GreA is a bacterial transcription elongation factor that helps RNA polymerase recover from backtracking.

Target sequence: MKEREVPTNHIVDGLKEKLASLERELKVEIPERIRHARELGDLRESGEYETAKDRQGFLQARIAFLRRRIAELSTIDLSRIPRDRIAFGSTVHLKDPDTGEDKVYRLVASEEVNTERGWISPGSPVGQALLGRREGDTVNIRTPNGSRRCEIIRVVTLHDELAAETASP

The site runs along a target helix from D54 to L73, where F58 and F65 lie among arginines, and continues over neighbouring loops and short helices. The starting design is a helical minibinder of 65 residues.

Starting sequence: MTIKERMEKELEEIMEKYKNPKDFVKKFLKFIDKYEKQTDDFSILKASYDKADEYFDEIAEKLKQ

This is the structural model for those sequences.
């Protein structure tokens, strides 16, 4: 099934649900709060009016942001994900020079982060250090216990995974 | 400076300068439009969206008061 090959549709559905909730608040709840604050008069309820207007402005901005993010994610083309370097969806094998042990990270959506499994977001400090790097590069990985210098020994991109699946008769 | 480093620096400047949600979104979307034309790399753009999402969470927390 194609859903397992491109993990973005799950993320988009979650964002659409969040968007619908914010749109309902903006369309239904906020107008009622503003109307109620105006009916009670200015002096006693001006704080509620200002609070409702502040929330309204926030909701308008948040909705605009989410609509753009959903549009971008809904039109993702695998050609926009690099084939030859660490990118979203990549699995990265590192060698820790202090212990000699391998470490494996996978760059996933923020909603899928699981630090025990090594699933990290591109926006995290570790993700930022890895993004755009290639096999053979040396990187500094910042952890809560300090920086570690590691060598990237293997990268498996989304393209590599898809190529392996299509090469299997 | 790499495109990734430049984007990170510019986004931090936008977040520091624009504390009003409407102004921030306007500047952020222009920032995305600018860099979308300079790179085909979705992963770098997604990292910027992730940081902006965290910023909205911070604003939302302050508005609960």

All structures and binding effects described here come from computation, not experiment. Each candidate carries substitutions made on the template, the best design so far.

## Candidate 1

Against the target, the E36→K variant is predicted to outperform the starting design, and it becomes the template. On binder helix 2, E36 forms a salt bridge with target R68 but lies close to the like-charged E72. Lysine instead packs and pairs with E72, apparently the better trade.

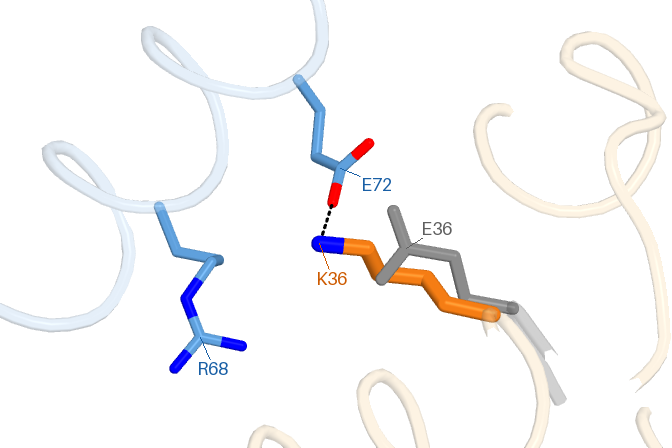
E36→K beside target R68 and E72, with the old side chain gray, the new one orange and target residues blue. The close-ups each come from a single predicted structure, whose polar contacts are dashed; a bond that most other predictions lack is treated as absent in the text.

## Candidate 2

Set against the template, D57→F is indistinguishable in predicted binding and is not kept. The aspartate on binder helix 3 only grazes target R62, and the ring finds no stable partner.

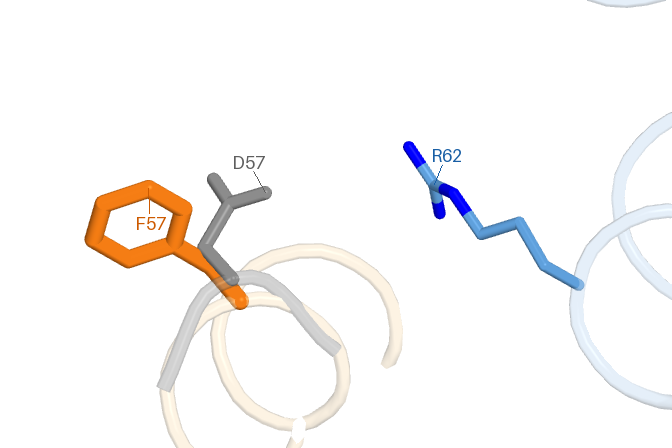
D57→F with target R62.

## Candidate 3

The computed outcome for A47→S + Y49→F + F56→Y is a large loss. In the template, these helix 3 residues rest on the target: A47 on P122, Y49 on F65, R68, R69 and E72, and F56 on F58, A61, R62 and F65. The variant has no reliable modelled placement, so the cause cannot be located.

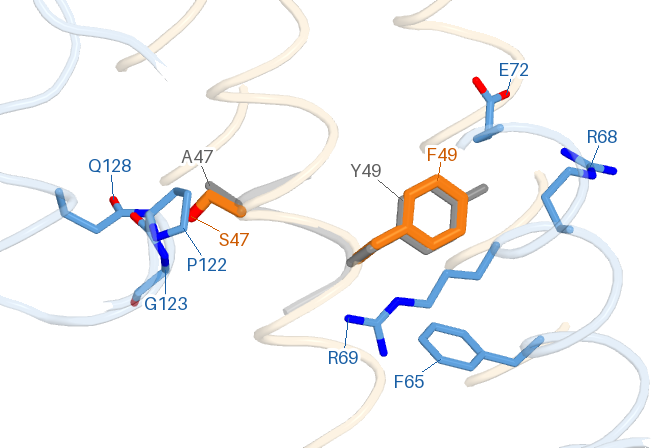
Y49→F and A47→S overlaid on the earlier pose, near target F65, R69 and P122.

## Candidate 4

Once Y49→R is introduced, the design is expected to bind far more weakly, and no dependable complex emerges. The substitution removes a ring from target F65 and would put positive charge beside R68 and R69, either of which could be responsible.

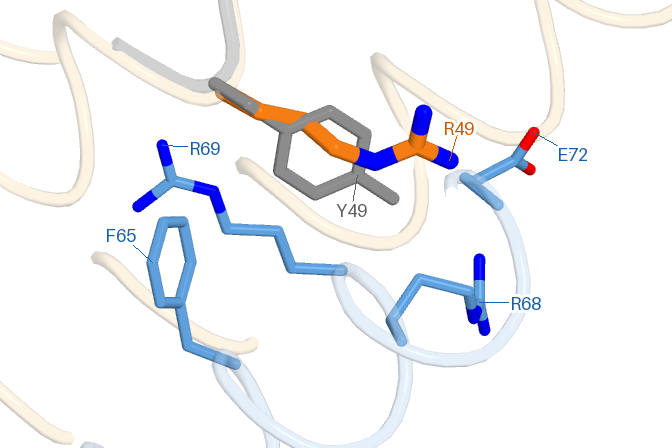
Y49→R overlaid on the earlier pose, with target F65, R68, R69 and E72.

## Candidate 5

Y49→F + D53→S + F56→L is predicted to perform better than the template and replaces it. F49 retains the tyrosine's packing partners. S53 trades salt bridges with target R62 and R69 for a hydrogen bond to R62, while L56 still covers target F58, R62 and F65 but misses A61.

Elsewhere, binder I32 reaches target R68, binder D57 pairs with R62, and binder I59 leaves target F58. No single substitution can take the credit, though phenylalanine at 49 is evidently acceptable here.

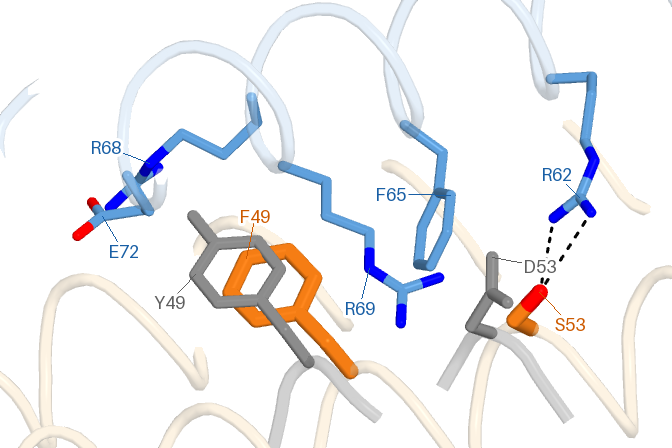
Y49→F and D53→S with target R62, F65, R68, R69 and E72.

## Candidate 6

Compared with the template, S43→A shows about the same modelled binding and is set aside. The serine on helix 3 packs on target F88 and hydrogen-bonds to its backbone, whereas alanine makes no lasting contact. The pose shifts, and binder K4 and K46 lose their contacts with target Q128 and A109, respectively. The contacts do not explain why this costs so little.

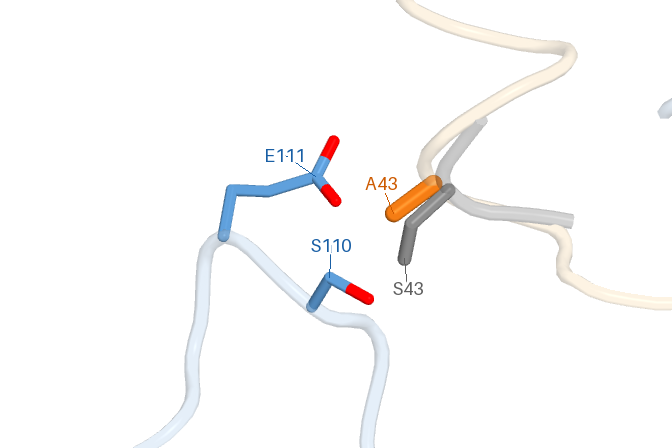
S43→A near target S110 and E111, with the old binder overlaid on the new pose.

## Candidate 7

For V25→A + F28→D + I32→N, the prediction is a heavy loss. On helix 2, V25 lies against target A61 and F65, F28 against F65, and I32 against R68. The variant cannot be placed with confidence, plausibly because smaller or polar side chains dismantle this hydrophobic face.

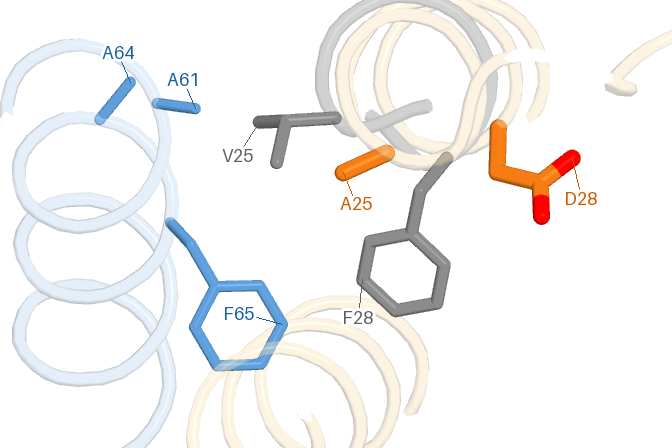
V25→A and F28→D overlaid on the earlier pose, with target A61, A64 and F65.

## Candidate 8

With K46→Q, the design becomes a tighter binder in the model and is the new template. The helix 3 lysine packs on target L73 and A109 but holds its charge near R69. Glutamine hydrogen-bonds to that arginine and packs on target P122, so relief of repulsion probably helps. Binder D50 also gains hydrogen bonds to target S121 and the G123 backbone, and binder K4 reaches target L131.

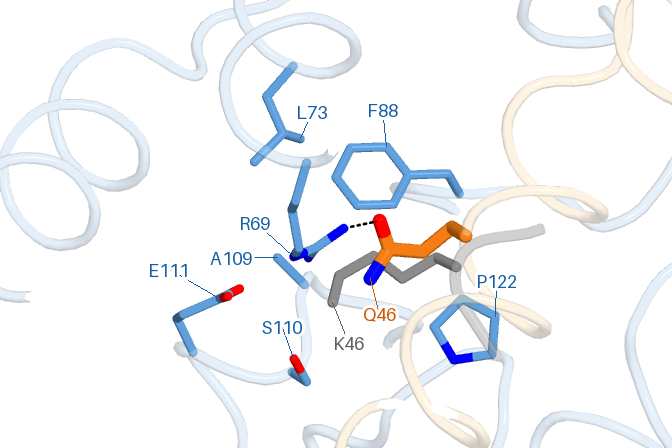
K46→Q among target R69, L73, A109 and P122.

## Candidate 9

L29→W is predicted to perform worse than the template and is dropped. Leucine on helix 2 rests on target R68, and tryptophan adds F65. However, binder V25 loses F65, I32 loses R68, and D50 loses its bond to target S121. The bulky ring seems to gain contact at its neighbours' expense.

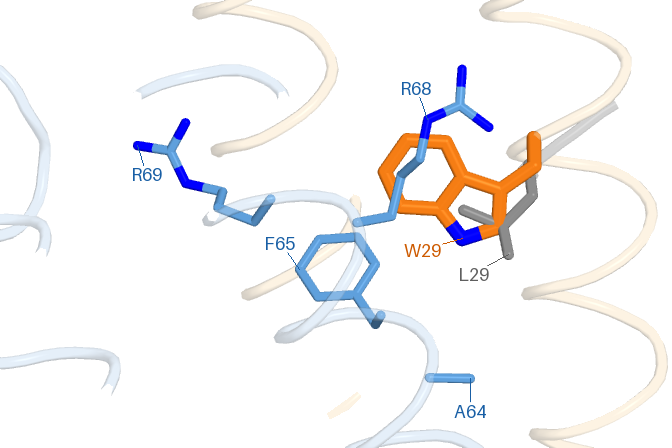
L29→W with target A64, F65, R68 and R69.

## Candidate 10

Set against the template, K4→Q + F42→L + A47→S has inferior computed binding. On helix 1, Q4 gives up the lysine's hydrogen bond to the target Q128 backbone and most of its contact with L131. On helix 3, L42 keeps target I76 and the backbone bond with R80 but loses L73 and F88.

New hydrogen bonds, from binder S47 to Q128 and from the binder D40 backbone to R80, apparently fail to compensate. The template stays.

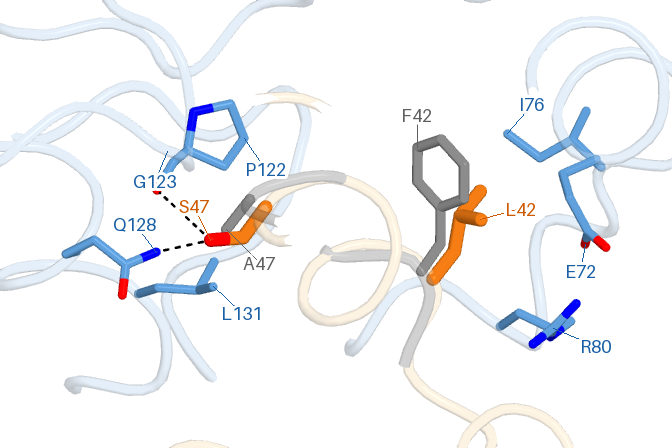
F42→L and A47→S with target I76, R80, P122 and Q128.

## Candidate 11

The predicted outcome for I44→L + K51→V + L63→M is a gain, and all three helix 3 substitutions carry forward. Position 44 skims target L131 before and after, V51 has less contact with target Q128 than lysine had, and M63 packs on target D54 and F58 as leucine did. Binder F42 picks up target E72, while binder D50 loses target S121. These modest changes offer no clear explanation.

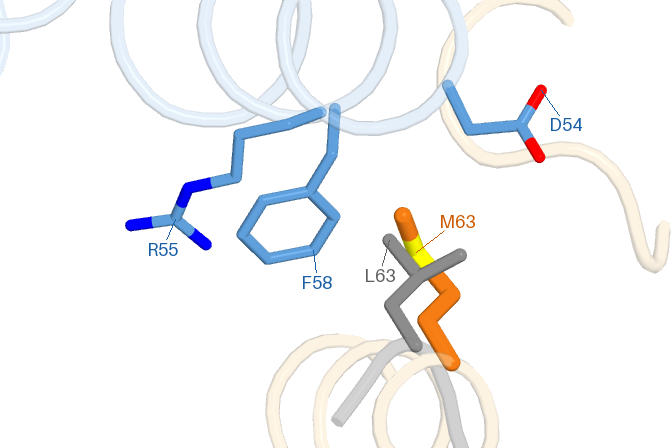
L63→M with target D54, R55 and F58.

## Candidate 12

Once L56→F is introduced, expected binding is neither tighter nor weaker, so leucine stays. The ring restores contact with target A61 alongside F58, R62 and F65. Either hydrophobic side chain seems adequate, which suggests that candidate 5 owed little to its leucine.

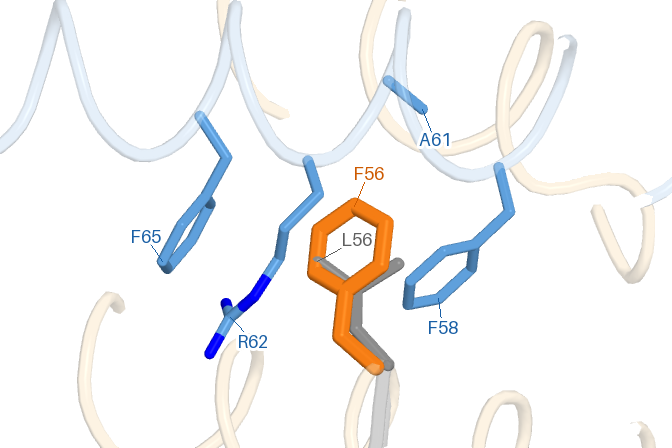
L56→F with target F58, A61, R62 and F65.

## Candidate 13

S43→M + D50→H + S53→I is predicted to perform far worse than the template and is discarded. Binder M43 and H50 hold no stable contacts, forfeiting hydrogen bonds to target S110 and the backbones of F88 and G123. I53 packs on target R62 and F65 but cannot hydrogen-bond to R62, and binder K4 detaches from target Q128 and L131. Losing so many polar contacts together is a likely cause.

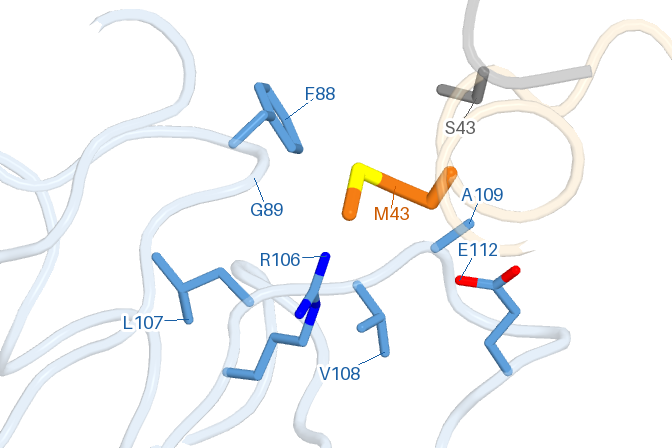
S43→M near target F88, V108 and A109.

## Candidate 14

Beside the template, K4→L + E8→K + L56→Y is far inferior in modelled binding and is not adopted. On helix 1, L4 loses the bond to the target Q128 backbone, although K8 now packs on Q128. Y56 hydrogen-bonds to the target F58 backbone but leaves F65. Binder P21, K22 and I32 also lose their contacts along the target helix, while L29 gains some.

Tyrosine at 56 also appears in candidate 3, making its hydroxyl suspect, but neither candidate isolates it.

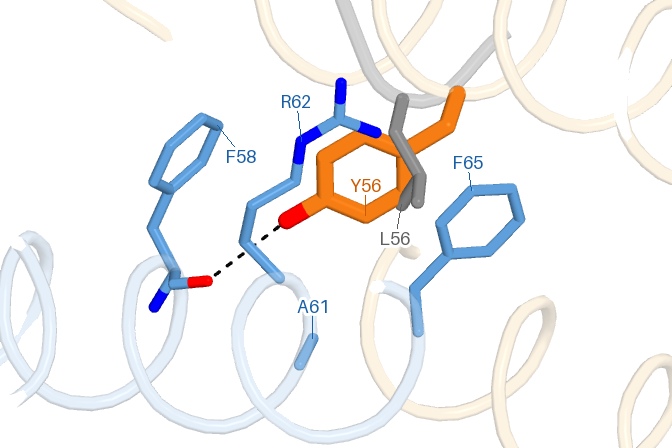
L56→Y with target F58, A61, R62 and F65.

## Candidate 15

The computed result for M63→L is a wash, and methionine remains. Leucine only brushes target D54 and F58, and binder Q46 slips off target P122. Since reversal costs nothing evident, M63 alone probably does not account for candidate 11's gain.

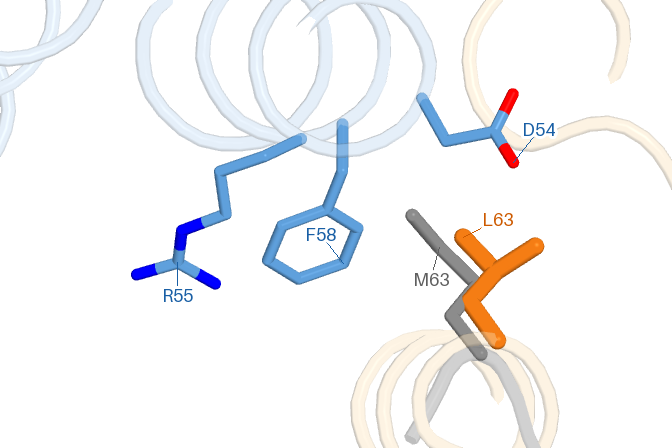
M63→L with target D54, R55 and F58.

## Candidate 16

With L56→K, the design is predicted to bind far more weakly, and no credible pose is found, so the template stands. Lysine would put a charge between target F58 and F65 and next to R62, an unpromising setting where leucine and phenylalanine both fit.

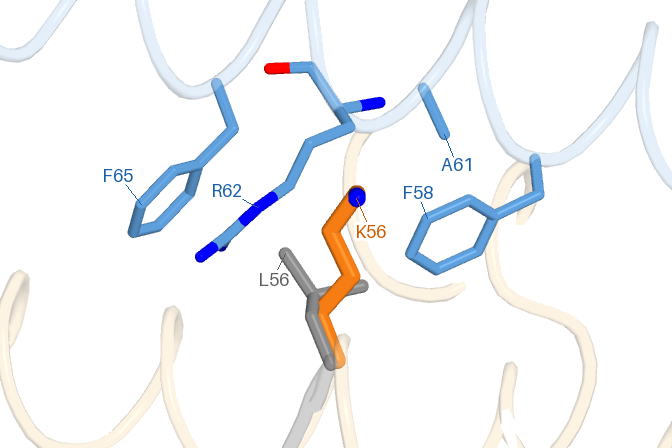
L56→K overlaid on the earlier pose, with target F58, A61, R62 and F65.

## Candidate 17

E8→D + L45→N + F49→Y is predicted to fall far short of the template. Binder positions 8 and 45 make only glancing target contacts before and after. Y49 gains a hydrogen bond to target E72 but loses R68, and binder I32, K36 and Q46 each shed a packing contact.

Earlier templates accommodate tyrosine at 49, so it may not be the main cause. Asparagine, a poor helix former, could unsettle helix 3, but that is untested alone.

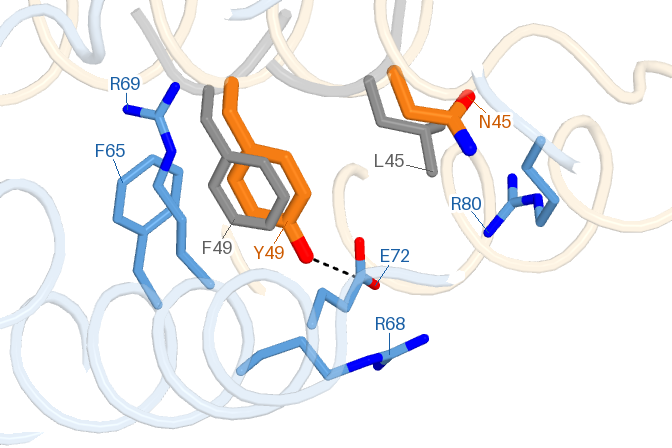
F49→Y and L45→N with target F65, R68, E72 and R80.

## The resulting design

Candidate 11 is the best overall, with a confidently modelled interface and far better predicted binding than the start. It carries E36→K + I44→L + K46→Q + Y49→F + K51→V + D53→S + F56→L + L63→M.

Final sequence: MTIKERMEKELEEIMEKYKNPKDFVKKFLKFIDKYKKQTDDFSLLQASFDVASEYLDEIAEKMKQ

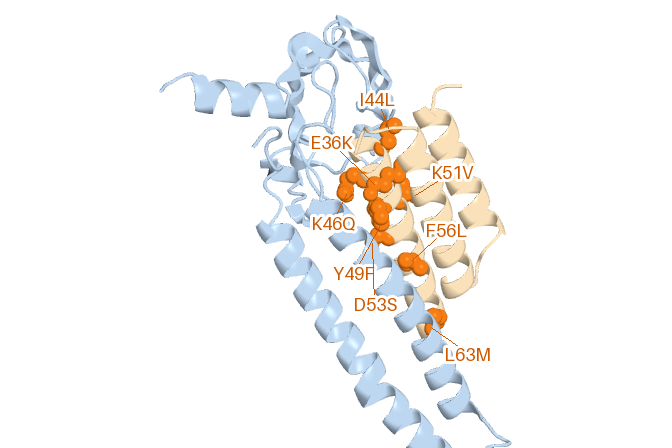
The final complex, with the target pale blue, the binder pale orange and side chains that differ from the start as orange spheres.

The predictions favor hydrophobic cover for target F58 and F65, supplied by binder V25, F28, an aromatic residue at 49, and leucine or phenylalanine at 56. Binder L29 and I32 pack along target R68, and F42 fits among target L73, I76 and F88, though its contribution is not isolated.

Around this core, they favor lysine at binder position 36 facing target E72 and neutral glutamine at 46 facing target R69. Binder K4, S43, D50 and S53 supply hydrogen bonds worth preserving as a group, although alanine is tolerated at 43. Positions 57 and 63 show some latitude.

The modelled outcomes argue against positive charge at 46, 49 or 56, tryptophan at 29, and stripping the hydrophobic face of helix 2. Tyrosine at 56 and replacements for K4 also warrant caution, though they are tested only in combination.